The target was the phosphocarrier protein HPr from Paenibacillaceae.

Target sequence: MLTKTCVIQNPAGLHARPATMFVQKATSFSCDVNLIKGTKKINGKSIMGVMTLAAKKGDEIVLEVSGDNEAQALEELGAILESAKE

Starting nanobody binder, numbered sequentially along the chain: QVQLQESGGGLVQPGGSLRLSCAASGFGDENAVLSWVRQAPGEGREWVSSIIVEDDEPYYADSVKGRFTIARDNVKNTLYLLMDSLKSDDTAVYYCAKHTGDLKKGKFLVYWGQGTQVTVSS

Co-folded model of the target and the binder:
Amino acid sequence: MLTKTCVIQNPAGLHARPATMFVQKATSFSCDVNLIKGTKKINGKSIMGVMTLAAKKGDEIVLEVSGDNEAQALEELGAILESAKE
Amino acid sequence: QVQLQESGGGLVQPGGSLRLSCAASGFGDENAVLSWVRQAPGEGREWVSSIIVEDDEPYYADSVKGRFTIARDNVKNTLYLLMDSLKSDDTAVYYCAKHTGDLKKGKFLVYWGQGTQVTVSS
């Protein structure tokens, strides 16, 4: 299991398009993917879960990955969370 | 009020095709994400596909990419899922969902349909 604290950089936050991009990439990995904001932990392969975080630019999100290819998953999913692109 | 109603499910053989429809009343939020989510017996819900209402950009779960196509008809306010090359693993209840939110107000809203059964049987 690997974890990384990511700071959301997207001006619109983790909503609509960046949330959907994250979920799509997450489904390409067989490992478990979770996102943690404060006391809330959600399944990173669930569009409802990711959007319910309501994460804004500047928020800290812990990315947690566990299983096959967890190192690659951490790198690629972390990049989506820290991307400033919409 | 947004109301979602799915149709088009049924029994099909492996390799077959189906088109699911989701009729909506009250669509109008350009910031929404429209999604198909499925649930197989005894399993949790699995995200299948989404389309971004702003520009109709489609996104797919890896397990369905290349076989399923999500589309929207703006005039009819209808969301579609075109399913080709169906496999037994695709057997599930398919739900249409609208995900929307206003970050300024901290609101997240989700609207679900009642589901339509798809059965792929050898």
């Amino acid at each position: 299991m690997l974890t990384k604290t990511c700071v959301i950089q997207n001006p619109a936050g983790l909503h609509a398009r960046p949330a959907t991009m994250f979920v799509q990439k997450a489904t390409s990995f067989s490992c478990d993917v979770n996102l943690i904001k404060g006391t809330k932990k959600i399944n990173g392969k669930s569009i409802m879960g990711v959007m319910t975080l309501a994460a804004k630019k500047g928020d800290e999100i812990v990315l947690e990955v566990s299983g096959d290819n967890e190192a690659q998953a951490l790198e690629e999913l972390g990049a989506i969370l820290e991307s400033a692109k919409e | 009020q947004v109301q979602l109603q799915e149709s088009g499910g049924g029994l099909v053989q492996p390799g077959g095709s189906l088109r699911l429809s989701c009729a909506a009343s009250g669509f109008g939020d350009e910031n929404a994400v429209l999604s198909w989510v499925r649930q197989a017996p005894g399993e949790g819900r699995e995200w299948v596909s989404s389309i971004i209402v702003e520009d109709d950009e489609p996104y797919y779960a890896d397990s369905v990419k290349g076989r399923f196509t999500i589309a929207r008809d703006n005039v009819k306010n209808t969301l579609y899922l075109l399913m080709d090359s169906l496999k037994s693993d695709d057997t599930a209840v398919y739900y249409c969902a609208k995900h929307t939110g206003d970050l300024k107000k901290g609101k997240f809203l989700v609207y679900w349909g009642q589901g339509t059964q798809v059965t792929v049987s050898s």

All structures and effects described here were predicted by a structural model, and none was verified by measurement.

## Mutant 1: Gly101Met

In the presence of Gly101Met, predicted binding to the target was diminished. Gly101, in the binder's CDR3, had only grazed target His15, and methionine found no stable partner. Binder His99 also lost its contact with target Ile47, as did binder Leu103 with target Ala54, suggesting that the added side chain disturbed the loop. The starting design remained the baseline.

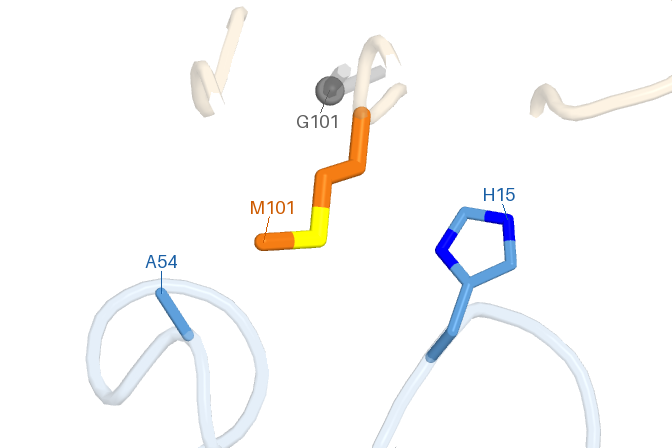
Gly101Met near target His15 and Ala54, with the old side chain in gray, the new one in orange and target residues in blue. Only one of the repeated predictions is pictured each time, with dashes for its possible hydrogen bonds; the description keeps to bonds found in a majority of the models.

## Mutant 2: Phe108Tyr

Phe108Tyr, when placed in the baseline, seemed favorable to predicted binding. Both rings at this CDR3 position lay against target Met48, Met51 and Thr52. Elsewhere, binder Leu103 exchanged target Ala54 for Met51, and framework Trp112 gained contact with target Met48. The benefit may therefore have come from fuller nonpolar coverage of the two methionines, since no new bond involving the hydroxyl was evident. This mutant became the baseline.

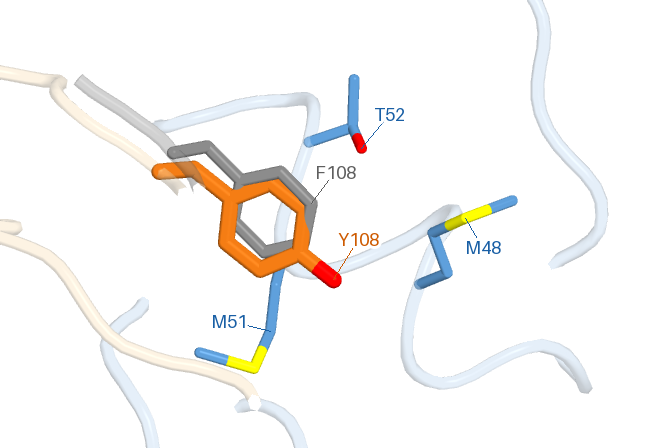
Phe108Tyr with target Met48, Met51 and Thr52.

## Mutant 3: His99Tyr

When His99Tyr was modeled, the complex with the target was destabilized. In the baseline, this CDR3 histidine contacted target Ile47 and Met51. Tyrosine kept Ile47 but traded Met51 for Met48, while binder Tyr108 lost its own contact with Met48. The two tyrosines may have competed for space around that methionine. His99 was retained.

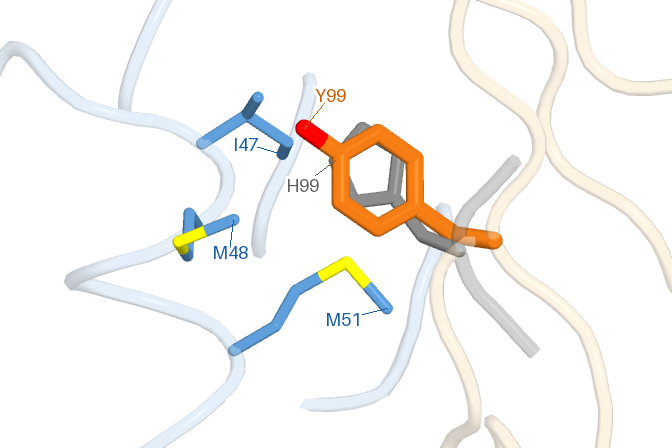
His99Tyr with target Ile47, Met48 and Met51.

## Mutant 4: Tyr59Asn

With Tyr59Asn present, predicted binding was greatly diminished. Tyr59, in CDR2, had rested across Thr20, Met21 and Gln24 on a target helix. The mutant could not be placed reliably on the target, so its contacts were unknown. A short polar amide probably could not replace the broad packing surface of the ring, and the mutation was dropped.

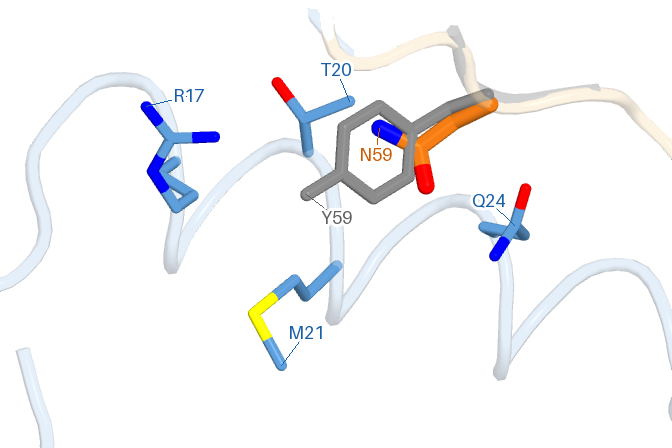
Tyr59Asn laid onto the baseline pose, with target Arg17, Thr20, Met21 and Gln24.

## Mutant 5: Tyr108Trp

Placed in the baseline, Tyr108Trp seemed unfavorable to predicted binding. The CDR3 tyrosine had covered target Met48, Met51 and Thr52, whereas tryptophan kept only Met51 and reached His15. Binder Leu103 also lost target Met51. The larger indole apparently fitted this patch less well than a single six-membered ring, and Tyr108 was kept.

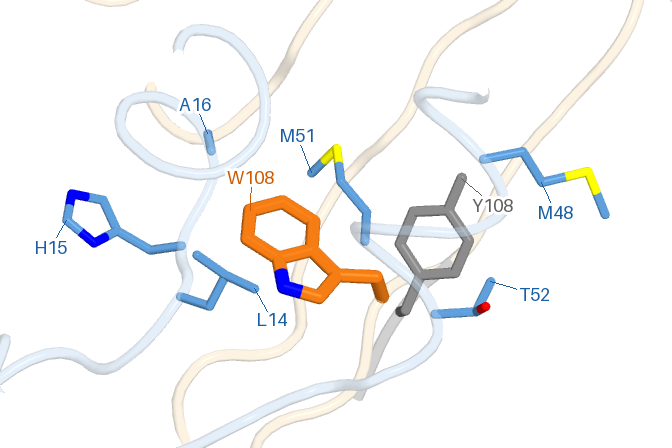
Tyr108Trp with target residues including His15, Met48, Met51 and Thr52.

## Mutant 6: Val33Tyr

When Val33Tyr was modeled, the complex was strongly destabilized. Val33, in CDR1, had packed against target Ala16, and no dependable arrangement emerged with tyrosine. One possible cause was the cost of burying a hydroxyl in largely nonpolar surroundings, although no mutant contacts were available to support this. The baseline was unchanged.

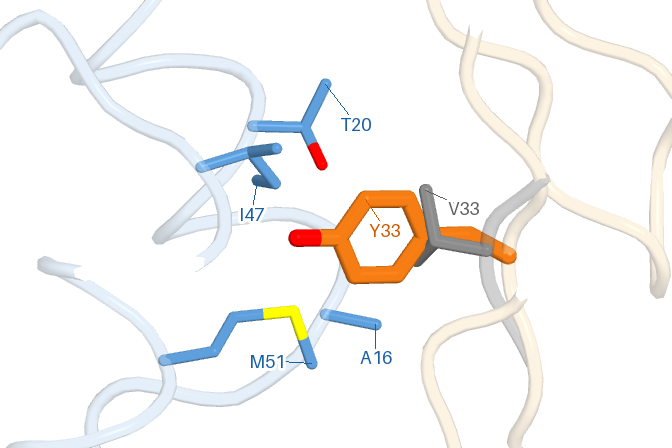
Val33Tyr laid onto the baseline pose, with target Ala16, Thr20, Ile47 and Met51.

## Mutant 7: Ser50Leu

In the presence of Ser50Leu, predicted binding fell sharply. Ser50, in CDR2, had made only marginal contact with target Thr20, and the position of the mutant on the target was uncertain. The serine may have occupied a space too narrow for a branched side chain, and it was retained.

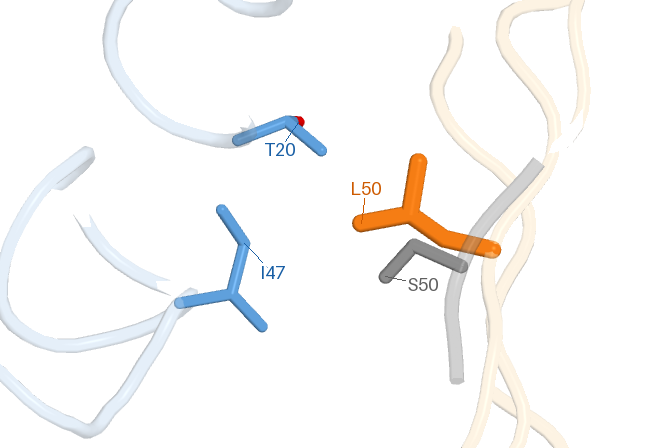
Ser50Leu with target Thr20 and Ile47.

## Mutant 8: Tyr59Leu

Tyr59Leu, introduced into the baseline, seemed highly unfavorable to predicted binding. The CDR2 ring had spanned target Thr20, Met21 and Gln24, but leucine yielded no well-defined complex and was not kept. Together with the asparagine result, this suggested that the site needed the reach or flat shape of tyrosine, and that hydrophobicity alone was insufficient.

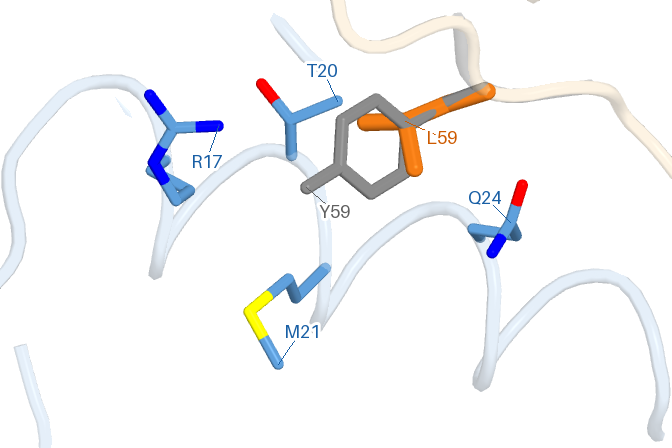
Tyr59Leu laid onto the baseline pose, with target Arg17, Thr20, Met21 and Gln24.

## Mutant 9: Ile52Asp

When Ile52Asp was modeled, the complex was severely destabilized. Ile52, in CDR2, had leaned against target Arg17. Although aspartate can pair with arginine, no reliable binding geometry was found. The mutation removed nonpolar surface and added a charge near binder Glu54 and Asp55, either of which could have been costly. Ile52 stayed.

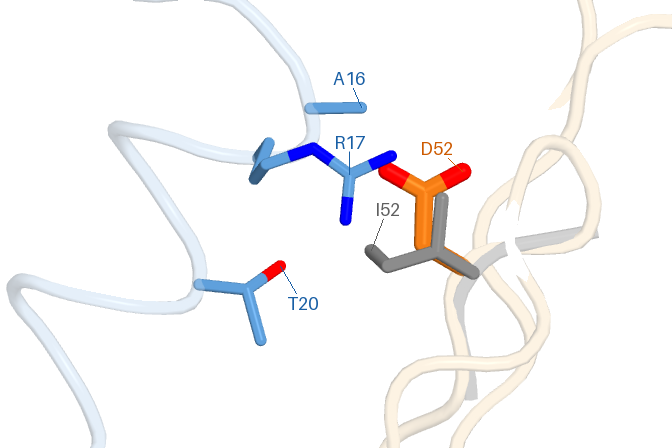
Ile52Asp laid onto the baseline pose, with target Ala16, Arg17 and Thr20.

## Mutant 10: Gly106Gln

In the presence of Gly106Gln, predicted binding appeared essentially unaffected. Glycine and glutamine at this CDR3 position both merely brushed target Ala54 and Lys56, consistent with a site at the rim of the interface. Binder Leu103 lost contact with target Met51 at no evident cost. The mutation was not carried forward.

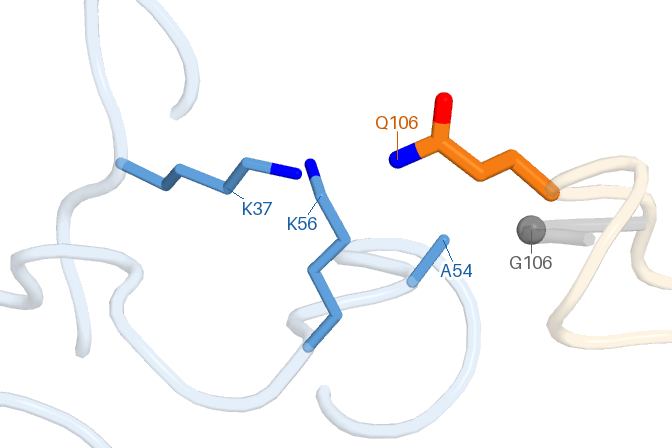
Gly106Gln with target Lys37, Ala54 and Lys56.

## Mutant 11: Tyr59Asp

Tyr59Asp, when placed in the baseline, seemed very unfavorable to predicted binding. As with asparagine and leucine at this CDR2 position, the complex could not be modeled with confidence. All three mutations removed the ring that covered target Thr20, Met21 and Gln24, making its loss the simplest shared explanation. Tyr59 was retained.

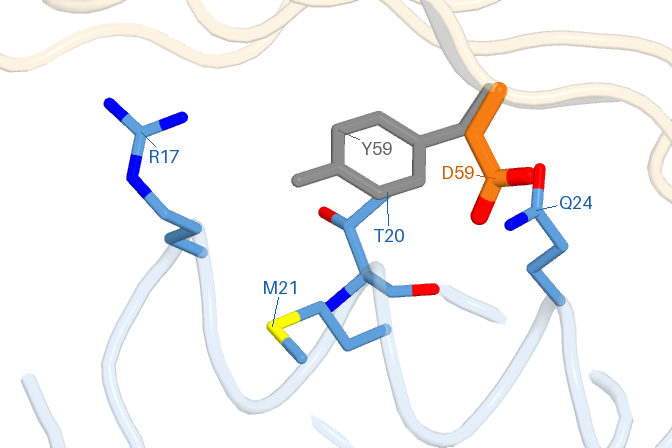
Tyr59Asp laid onto the baseline pose, with target Arg17, Thr20, Met21 and Gln24.

## Mutant 12: Asp55Gln

When Asp55Gln was modeled, the complex was greatly destabilized. Asp55, in CDR2, had formed a salt bridge with target Arg17, and the mutant had no trustworthy placement. Glutamine can form hydrogen bonds but is neutral, so loss of the charge pair was a likely cause. The baseline kept Asp55.

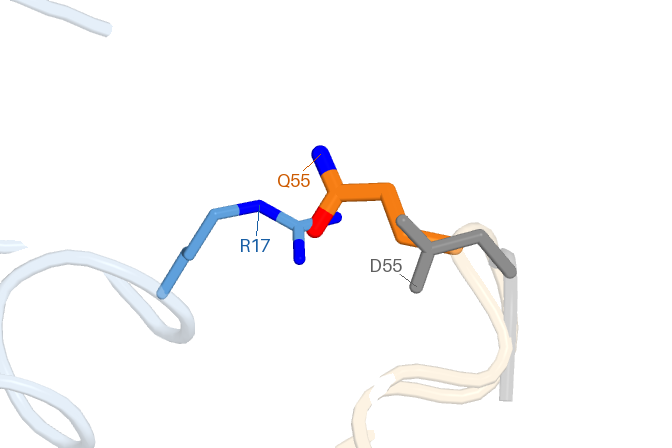
Asp55Gln laid onto the baseline pose, with target Arg17.

## Mutant 13: Ser50Asp

With Ser50Asp present, predicted binding was much weaker. The CDR2 serine had lightly touched target Thr20, whereas the mutant's interface could not be resolved. Aspartate, like leucine, is larger than serine and may have crowded the site, with burial of its charge a possible further penalty. The mutation was discarded.

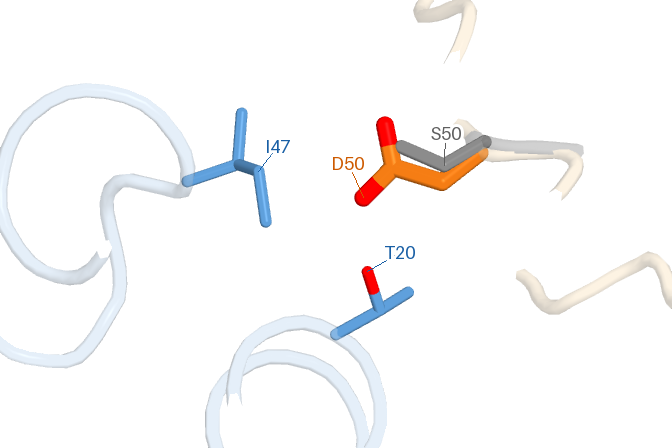
Ser50Asp laid onto the baseline pose, with target Thr20 and Ile47.

## Mutant 14: Ser35Gly

Placed in the baseline, Ser35Gly seemed strongly unfavorable to predicted binding. Ser35, in CDR1, had only a glancing contact with target Ile47, and the mutant gave no dependable complex. So slight a contact did not explain so large an effect, though the serine may have supported the binder's own structure. It was retained.

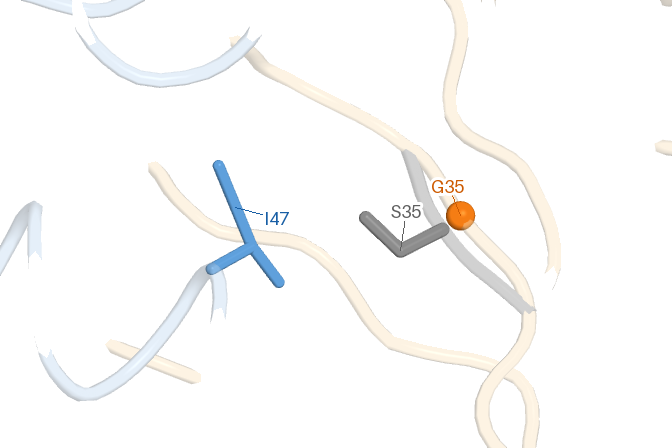
Ser35Gly laid onto the baseline pose, with target Ile47.

## Mutant 15: Ser35Arg

When Ser35Arg was modeled, the complex was severely destabilized, and its geometry became uncertain. A long, charged side chain was plausibly a poor neighbor for target Ile47, which the serine had just reached. Since both removing and enlarging this CDR1 side chain were costly, serine appeared closely suited to the site and was kept.

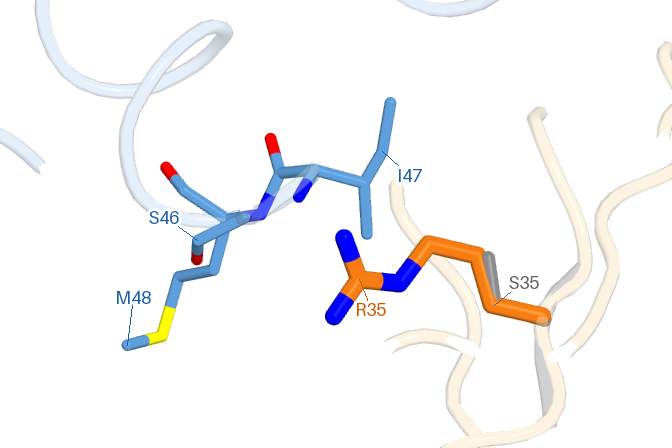
Ser35Arg laid onto the baseline pose, with target Ser46, Ile47 and Met48.

## Mutant 16: Asp55Asn

In the presence of Asp55Asn, predicted binding was greatly diminished. The CDR2 salt bridge to target Arg17 gave way to a faint contact. Binder Glu54 lost its own salt bridge to that arginine, binder Ile52 ceased to pack against it, and binder Leu103 lost target Met51. Because asparagine nearly matches aspartate in size, the result pointed to charge as the requirement, in agreement with Asp55Gln. The baseline was unchanged.

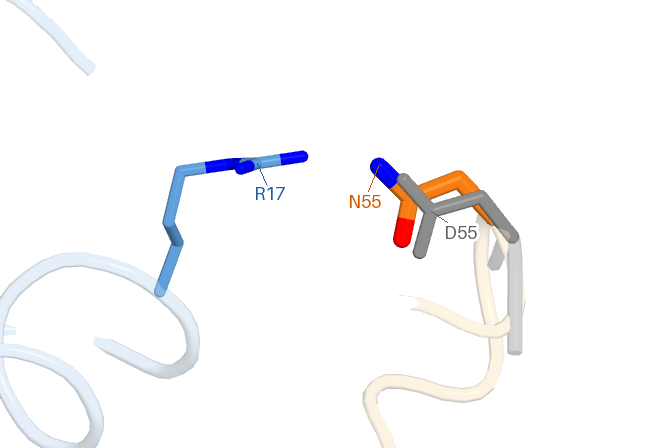
Asp55Asn with target Arg17.

## Mutant 17: Lys104Leu

Lys104Leu, when placed in the baseline, seemed inconsequential for predicted binding. The CDR3 lysine had skimmed target Lys56, whereas leucine settled against target Ala12. This small nonpolar contact was perhaps too peripheral to matter, and the mutation was not adopted.

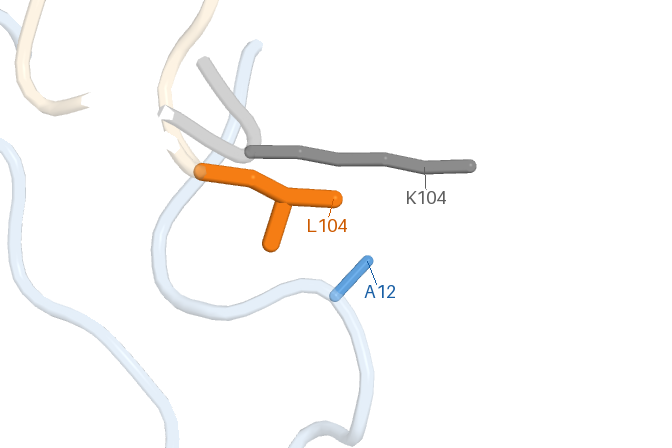
Lys104Leu with target Ala12.

## Mutant 18: Ser50Phe

When Ser50Phe was modeled, the complex was strongly destabilized. No credible interface emerged once a ring replaced the small CDR2 residue beside target Thr20. Aliphatic, acidic and aromatic replacements had all fared similarly, which suggested limited room as the common cause. Ser50 remained.

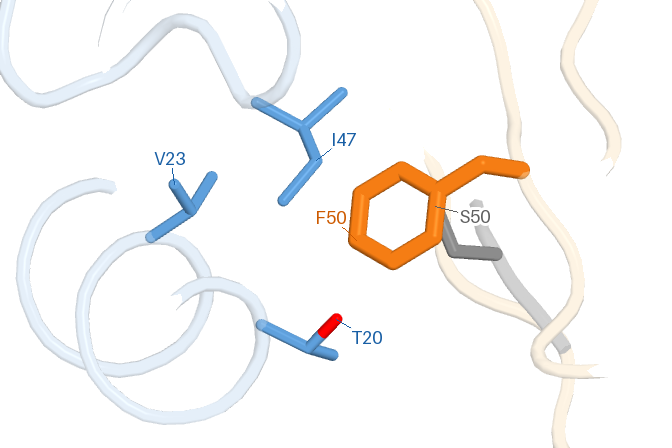
Ser50Phe with target Thr20, Val23 and Ile47.

## Mutant 19: Val33Phe

In the presence of Val33Phe, predicted binding was enhanced. In the baseline, this CDR1 valine packed only against target Ala16, while phenylalanine also reached Ile47 and Met51. Binder Ile52 gained packing with target Ala16, and binder Asp62 with target Thr27, although binder His99 and Leu103 lost target Met51 and His15, respectively.

The ring probably filled a nonpolar space between two target helices. Tyrosine had fared far worse in the same baseline, implicating its hydroxyl, through either polarity or added length. Val33Phe was carried forward.

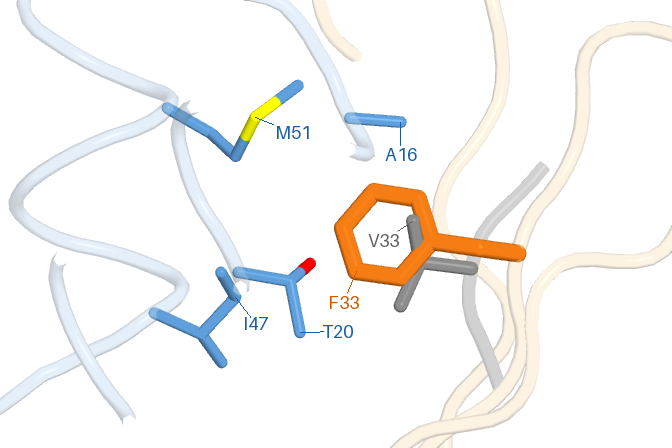
Val33Phe with target Ala16, Thr20, Ile47 and Met51.

## Final design and target preferences

The best design was Val33Phe + Phe108Tyr, which was predicted to bind far better than the starting nanobody and had a confidently modeled interface.

Final sequence: QVQLQESGGGLVQPGGSLRLSCAASGFGDENAFLSWVRQAPGEGREWVSSIIVEDDEPYYADSVKGRFTIARDNVKNTLYLLMDSLKSDDTAVYYCAKHTGDLKKGKYLVYWGQGTQVTVSS

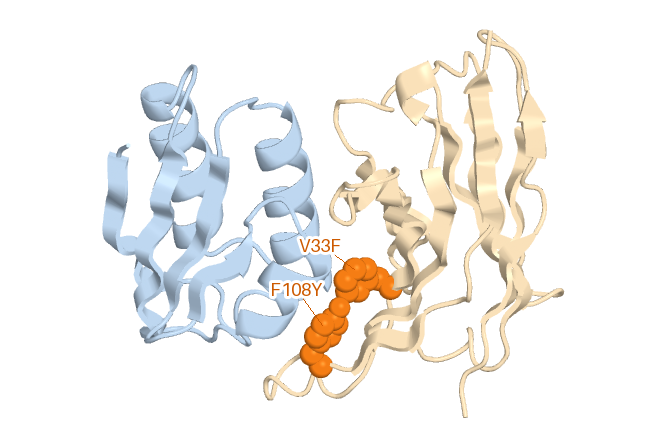
The whole final complex, with the target in pale blue, the binder in pale orange and the side chains of Val33Phe + Phe108Tyr as orange spheres.

The predictions favored nonpolar coverage of target Ala16, Ile47, Met48 and Met51. In the final binder, Phe33 bridged Ala16, Ile47 and Met51, while Leu103 and Tyr108 met Met51, and Val110 and Trp112 covered Met48. The choice of ring mattered, with phenylalanine preferred at binder position 33 and tyrosine at 108.

At target Arg17, the predictions favored acidic side chains alongside nonpolar packing. Binder Glu54, Asp55 and Glu57 formed salt bridges, of which only Asp55 was tested by mutation, and Ile52 lay against the arginine. Farther along that helix, target Thr20, Met21 and Gln24 were best served by the ring of binder Tyr59. The framework, which was not varied, completed the interface: Trp47 contacted target Val23, Gln24, Thr27 and Ile47, Ala61 touched Thr27, and Tyr60 and Asp62 made backbone hydrogen bonds to Gln24 and Thr27, respectively.

The binder changes most strongly disfavored by the predictions were removing the ring at 59, neutralizing Asp55, placing aspartate at 52 or tyrosine at 33, and replacing the small serines at 35 and 50. Greater bulk at 99 or 101 and tryptophan at 108 carried smaller penalties, while the mutations tried at 104 and 106 made little difference.